User: How does this nanobody sit on its target, the preprotein translocase subunit TatB from a Nitrososphaerota archaeon?

Target: MSKEIEISNEEITELETNSSSIDMEGEVCPYPQIIAREELKKIEPGGIVIIKTDHVMATKAVPQSVIEEISKYGIWKSGAGQYKIVLWKKSK

Starting nanobody: QLQLVESGGGLVQAGGSLRLSCTASGSVRYMGWFRQGPGKEREFVAYINWDTGSTYYADSVKGRFTISRDNAKNTLYLQMNSLKSEDTAVYYCAAHTAGKHLKRVWGKGTRVTVSS

Backbone model:
């Protein structure tokens, strides 16, 4: 019943090209969660927001903070300790 | 490149007030204040959504600090009232650029010292 999906390297490149993204490296709680919520309000239903972070805790906290607003999410992880949190806004 | 210029820091007595300003050289989506006290990690203070005017505050400053903006001057403010020694820190203006890919930008910081 998890809303988490896997994201390949090829998929993340395509997603970034076609989606809004926010550079949040170095940011600590609660700021990433607040921004994620604000960006989800702005985009169209079914749209995608990408949060870029270097804090592994954000990869848990951000999706949980907006879990009722998203249909699914994915965590892409680089080999260099960087993460991209991909959030799909519910279609309704 | 977006630049942020802060001003308004200084020495103030506990219980006093101080107003910080930050002017952005270009379009922003979010602006806010962070601070770093002696021997502490940088922490979130307050931010404002430049489009909607929505604001958020850290619990430690709610009721004492007010974040606001002047769109015509592209300027962010932080009104700090009822200052405590714990508010002593370097205060950093921070912004996210407008557009599809929001980039973070930091100001150089302005020092606030609250004496008892």
């Amino acid at each position: 019943m998890s809303k988490e999906i896997e994201i390949s390297n090829e998929e993340i490149t395509e997603l970034e090209t076609n989606s809004s993204s926010i550079d949040m490296e170095g940011e600590v709680c609660p700021y990433p969660q607040i921004i994620a919520r604000e960006e989800l309000k702005k985009i169209e239903p079914g749209g995608i927001v990408i949060i870029k972070t270097d804090h592994v805790m954000a990869t848990k906290a951000v999706p949980q903070s907006v879990i009722e607003e998203i249909s699914k999410y994915g965590i892409w992880k680089s080999g260099a300790g960087q993460y991209k949190i991909v959030l799909w806004k519910k279609s309704k | 490149q977006l630049q942020l210029v802060e001003s308004g820091g200084g020495l103030v007595q506990a219980g006093g007030s101080l107003r910080l300003s930050c002017t952005a050289s270009g379009s922003v989506r979010y602006m806010g204040w962070f601070r770093q006290g002696p021997g502490k990690e940088r922490e979130f203070v307050a931010y404002i959504n430049w489009d909607t005017g929505s604001t958020y505050y850290a619990d430690s400053v709610k009721g004492r600090f007010t974040i606001s903006r002047d769109n015509a001057k592209n300027t962010l403010y932080l009104q700090m009232n009822s200052l405590k020694s714990e508010d002593t820190a370097v205060y950093y203006c921070a912004a996210h650029t407008a557009g599809k890919h929001l980039k973070r930008v930091w100001g150089k910081g302005t020092r606030v010292t609250v004496s008892s």

Reply: The structures and binding effects are all computed rather than measured, and may be mistaken. Numbering is sequential along each chain.

In the binder's CDR3 loop, K100 and L102 pair backbone to backbone with the target strand S21–D23, while R104 forms a salt bridge with target E27. CDR1 residues R29 and Y30, with Y47, N49 and Y56 around CDR2, face the target helix spanning Y31 to K42. Framework residues F34 and F44 rest against target Y31. Each step is compared with the template, the best design so far.

User: What does R104→Y do?

Reply: It is predicted to weaken binding. Tyrosine lies against target D23, E27 and Y31, but replaces arginine's salt bridge to E27 with a hydrogen bond. Binder R42 picks up a bridge to E27, apparently without compensating.

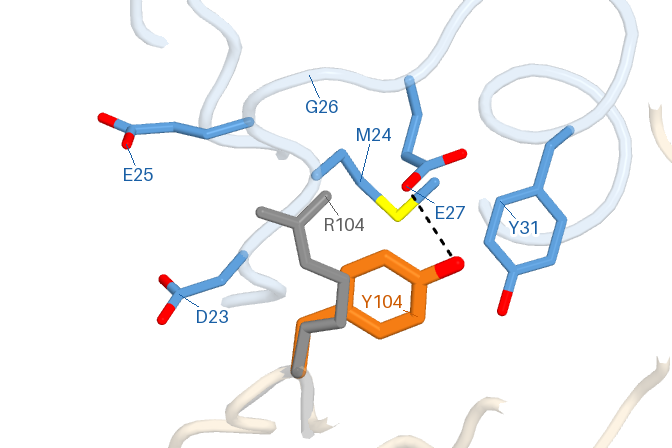
R104→Y near target D23, E27 and Y31, with the old side chain gray, the new one orange and target residues blue. These views use one predicted model apiece and draw its polar contacts as dashes; the description keeps to bonds found in a majority of the models.

User: And L102→M?

Reply: The modelled interface improves, making this the template. Methionine preserves the strand pairing and the contact with target I22, and also reaches E39 on the helix. Its longer, flexible chain may suit the space between strand and helix.

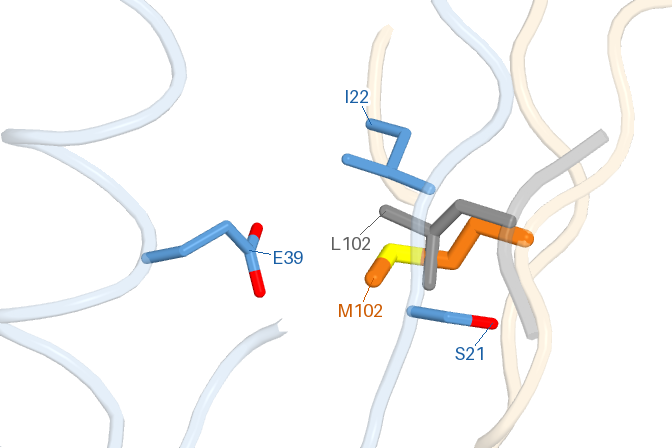
L102→M with target S21, I22 and E39.

User: What about R104→Y on this template?

Reply: It comes out far behind in the prediction. Tyrosine again trades the salt bridge with target E27 for packing and a hydrogen bond. This time binder R42 gains no replacement bridge, which may explain the larger loss.

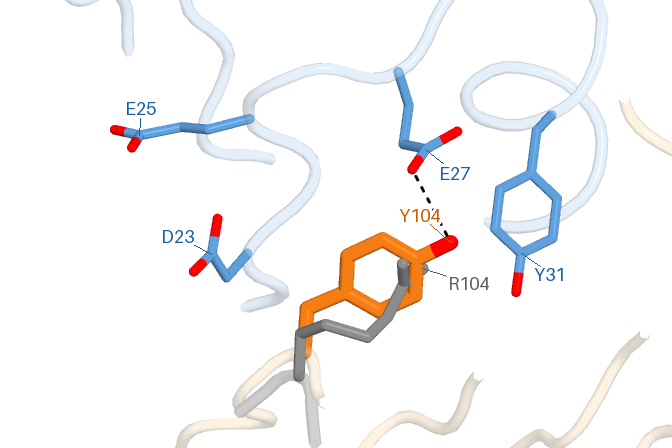
R104→Y with target D23, E25, E27 and Y31.

User: How does R29→K + S54→F fare?

Reply: The modelled interface deteriorates sharply. Lysine loses the salt bridge to target E39 yet stays near the positive K42. In CDR2, serine only grazes target E38, and phenylalanine finds no lasting partner. The lost bridge is a plausible cause, but neither substitution is isolated.

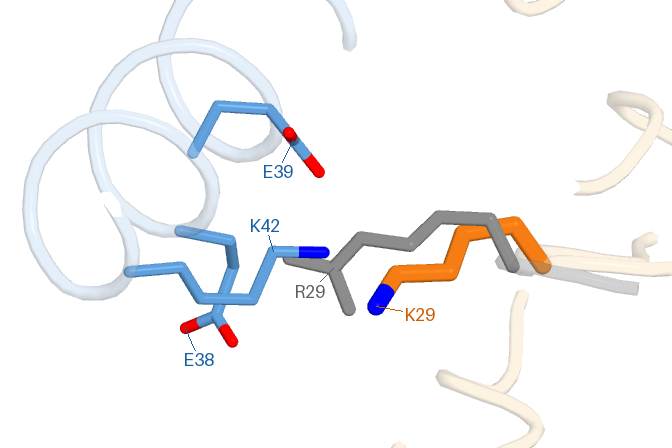
R29→K with target E38, E39 and K42.

User: What happens with H96→I?

Reply: Predicted binding is much weaker. Histidine sits against target I22 and hydrogen-bonds to the backbone of D23, a bond isoleucine's side chain cannot make. The variant cannot be placed reliably, so its contacts are unknown.

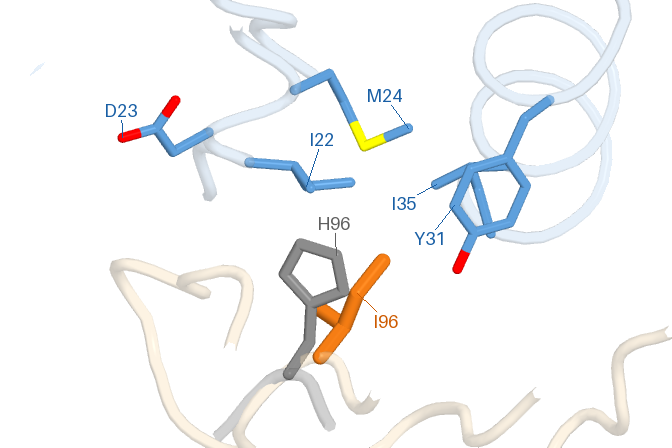
H96→I with target I22, D23, M24, Y31 and I35.

User: And R29→G + Y30→F?

Reply: The pair falls far behind in the prediction. Glycine gives up the salt bridge with target E39. Phenylalanine still touches target I35 and E38, but loses I22 and, lacking a hydroxyl, the hydrogen bond to E39. Either substitution could be responsible.

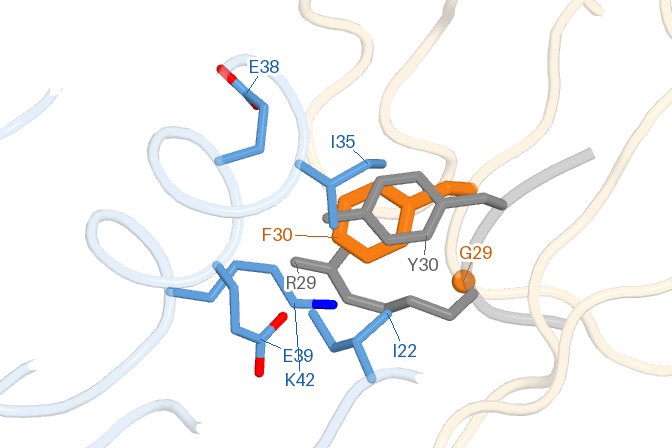
R29→G + Y30→F with target I22, I35, E38, E39 and K42.

User: What about M102→L + R104→S?

Reply: This step is expected to weaken binding. Leucine undoes the earlier gain and no longer reaches target E39, while serine offers target E27 a hydrogen bond without a complementary charge. Serine's share of the loss is unclear.

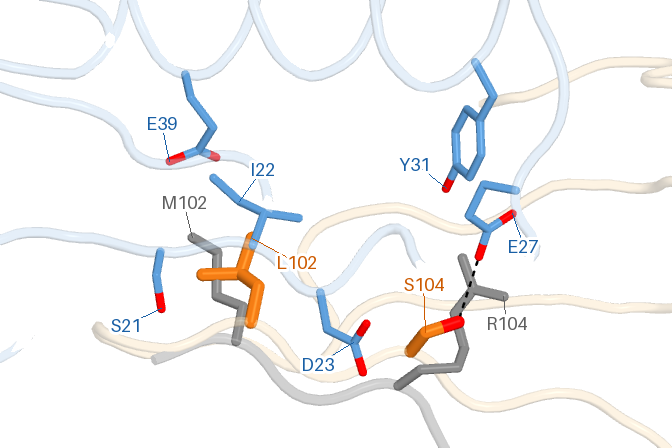
M102→L + R104→S with target I22, E27 and E39.

User: What does Y30→H do?

Reply: It comes out ahead in the prediction and joins M102 in the template. Histidine keeps the packing against target I35 and the hydrogen bond to E39, but leaves I22 and E38. Binder F44 now meets target P30 and I34, and binder Y47 meets E38, so the smaller ring may let the helix settle closer.

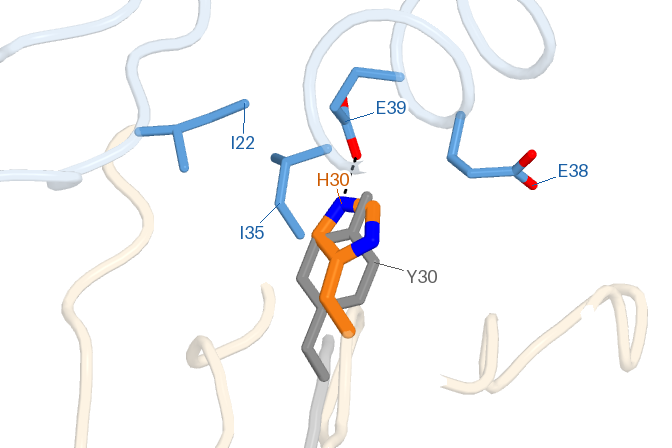
Y30→H with target I22, I35, E38 and E39.

User: And Y56→W?

Reply: The prediction is essentially unchanged, so Y56 stays. Tryptophan retains the contact with target I34 and a hydrogen bond to E38, shifting its other packing from E38 to R37. Either hydrogen-bonding aromatic seems adequate.

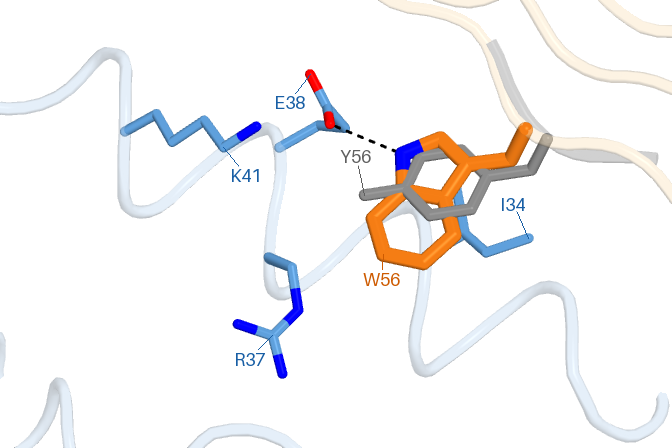
Y56→W with target I34, R37, E38 and K41.

User: How about D51→E in CDR2?

Reply: It comes out about level in the prediction, and the template keeps D51. Both acids form a salt bridge with target K42, so the extra length appears to add nothing.

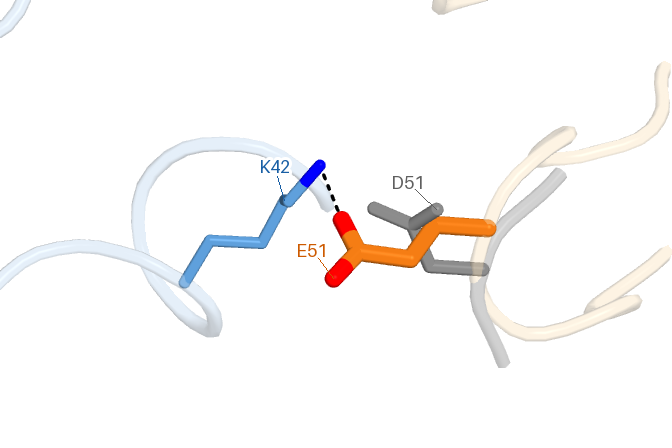
D51→E with target K42.

User: What follows from M102→Y?

Reply: The modelled interface deteriorates greatly. Tyrosine keeps methionine's contacts and adds a hydrogen bond to target K42, but binder R29 loses its salt bridge with target E39. The rigid ring may be too bulky for this space.

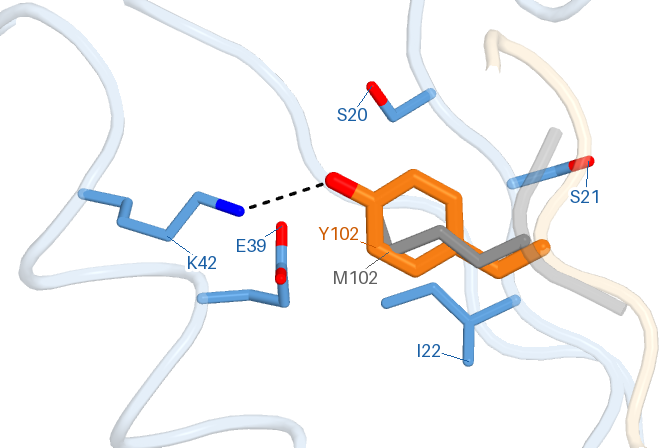
M102→Y with target S21, I22, E39 and K42.

User: And Y47→F?

Reply: It is predicted to weaken binding severely. Both rings lie against target Y31, I34, I35 and E38. Only the hydroxyl is removed, and the contacts do not explain why that matters.

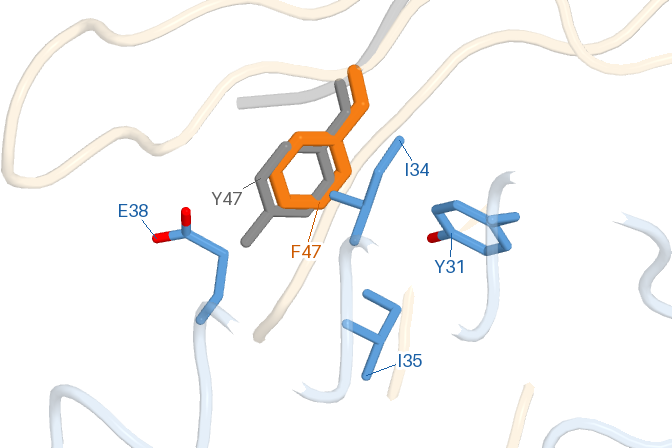
Y47→F with target Y31, I34, I35 and E38.

User: How does H30→R fare?

Reply: It lands far behind in the prediction. Arginine forms salt bridges with target E38 and E39, yet binder F44 loses target P30 and I34, and binder Y56 no longer packs against E38. Accommodating the long side chain may cost more in fit than the charge pairs return.

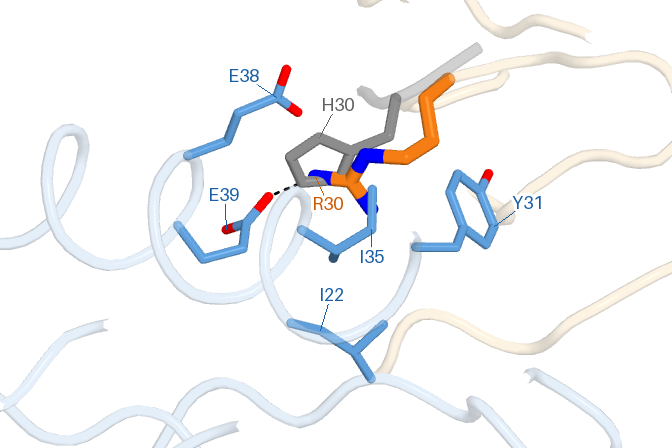
H30→R with target I35, E38 and E39.

User: What about N49→V?

Reply: The modelled interface deteriorates. Valine touches target E38 but cannot supply asparagine's hydrogen bond, probably leaving that carboxylate less well satisfied.

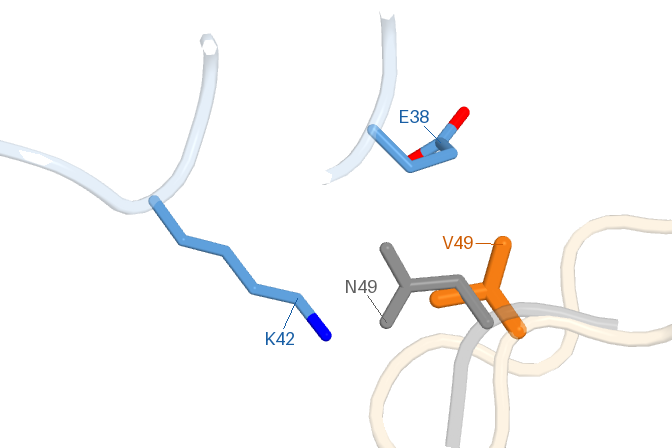
N49→V with target E38 and K42.

User: And R29→Y + Y56→L?

Reply: Together they are predicted to weaken binding. Y29 rests against target K42 without bridging to E39, and L56 keeps target I34 but loses E38. The salt bridge from binder D51 to target K42 also disappears. The cost cannot be assigned to one substitution.

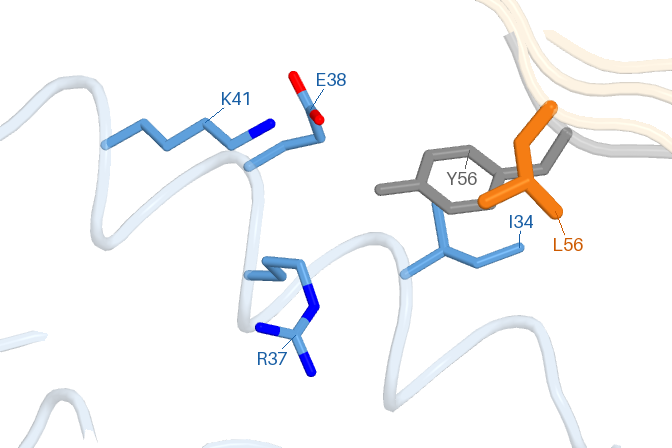
Y56→L with target I34, R37, E38 and K41.

User: What does K100→Q + R104→Y do?

Reply: The modelled interface improves, and both enter the template. Lysine hydrogen-bonds to the backbone of target T17; glutamine extends this to E16 and S19, keeping the pairing with S21. Y104 lies against target D23, E27 and Y31, while binder R42 takes over the salt bridge to E27. Since R104→Y alone loses on earlier templates, glutamine may drive the gain, but it is never tried alone and H30 is now present too.

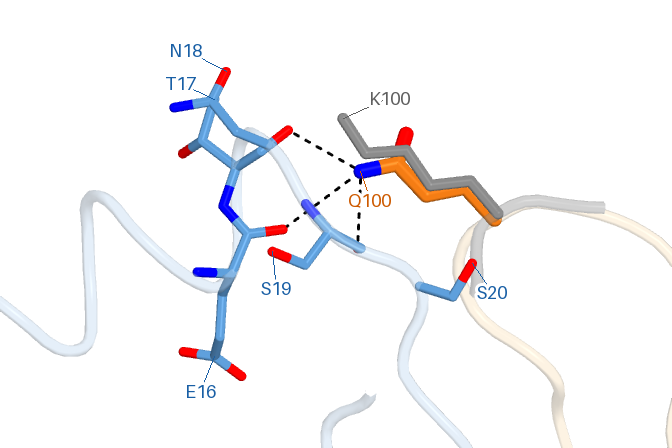
K100→Q with target E16, T17, N18 and S19.

User: How about R29→Y + H30→M?

Reply: Predicted binding drops steeply. In the template, R29 touches target K42, and H30 meets target I35 and hydrogen-bonds to E39. Methionine cannot replace that bond, but with no dependable model of the complex the cause stays uncertain.

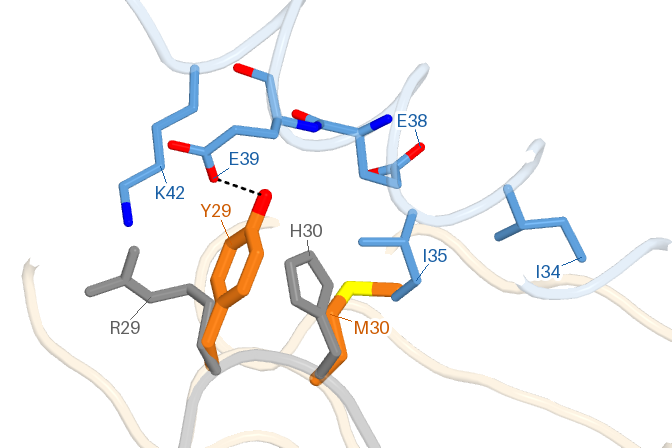
R29→Y + H30→M with target I35, E38, E39 and K42.

User: And H30→M + M102→L?

Reply: This also comes out far behind in the prediction, with no trustworthy placement. Both template residues contact target E39, so a loosened hold there is possible, though the substitutions' effects cannot be separated.

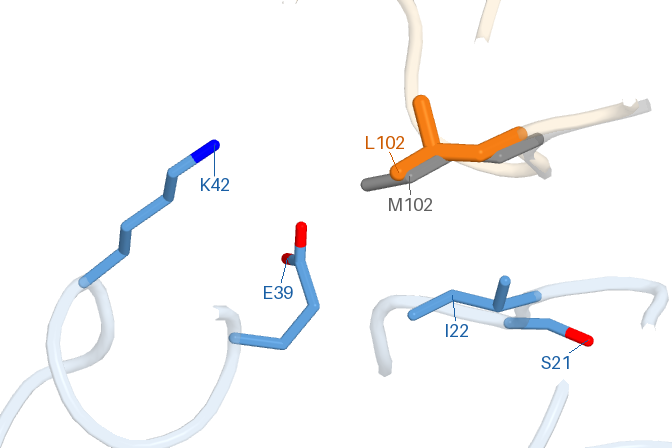
M102→L with target S21, I22, E39 and K42.

User: What happens with S54→N?

Reply: Predicted binding holds about steady, so S54 remains. Asparagine packs against target E38 and hydrogen-bonds to it, where serine hardly reaches. With binder N49 and Y56 already bonded to E38, another donor may be redundant.

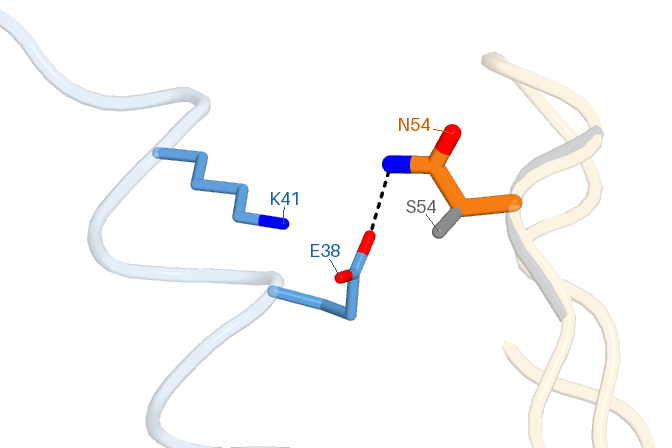
S54→N with target E38 and K41.

User: Which design is best overall, and what does this target want?

Reply: The best carries Y30→H + K100→Q + L102→M + R104→Y. It is far ahead of the start in the prediction, with a confidently modelled interface.

Final nanobody: QLQLVESGGGLVQAGGSLRLSCTASGSVRHMGWFRQGPGKEREFVAYINWDTGSTYYADSVKGRFTISRDNAKNTLYLQMNSLKSEDTAVYYCAAHTAGQHMKYVWGKGTRVTVSS

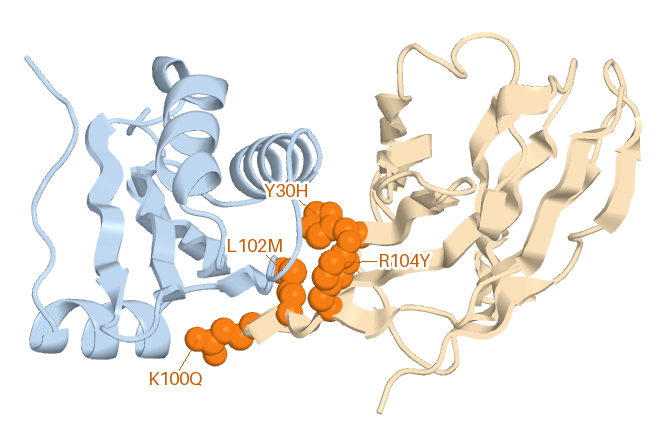
The final complex, with the target pale blue, the binder pale orange and side chains that differ from the start as orange spheres.

Along the target strand, the predictions favor a CDR3 that pairs with S21 and D23, with histidine at 96 and flexible methionine at 102. They favor Q100 and Y104 as a pair, with binder R42 supplying the positive charge for target E27.

On the target helix, they favor aromatic packing from binder F34, F44 and Y47, compact H30 bonding to target E39, and hydrogen-bond donors at 49 and 56 for target E38. Binder R29 is worth keeping, although its replacements all come with other substitutions and its salt bridge is absent from the final model. Glutamate at 51, asparagine at 54 and tryptophan at 56 are tolerated.

The predictions argue against nonpolar replacements at 49 and 96, removing the hydroxyl at 47, and tyrosine at 102 or arginine at 30, where added polar contacts come with losses elsewhere in the interface.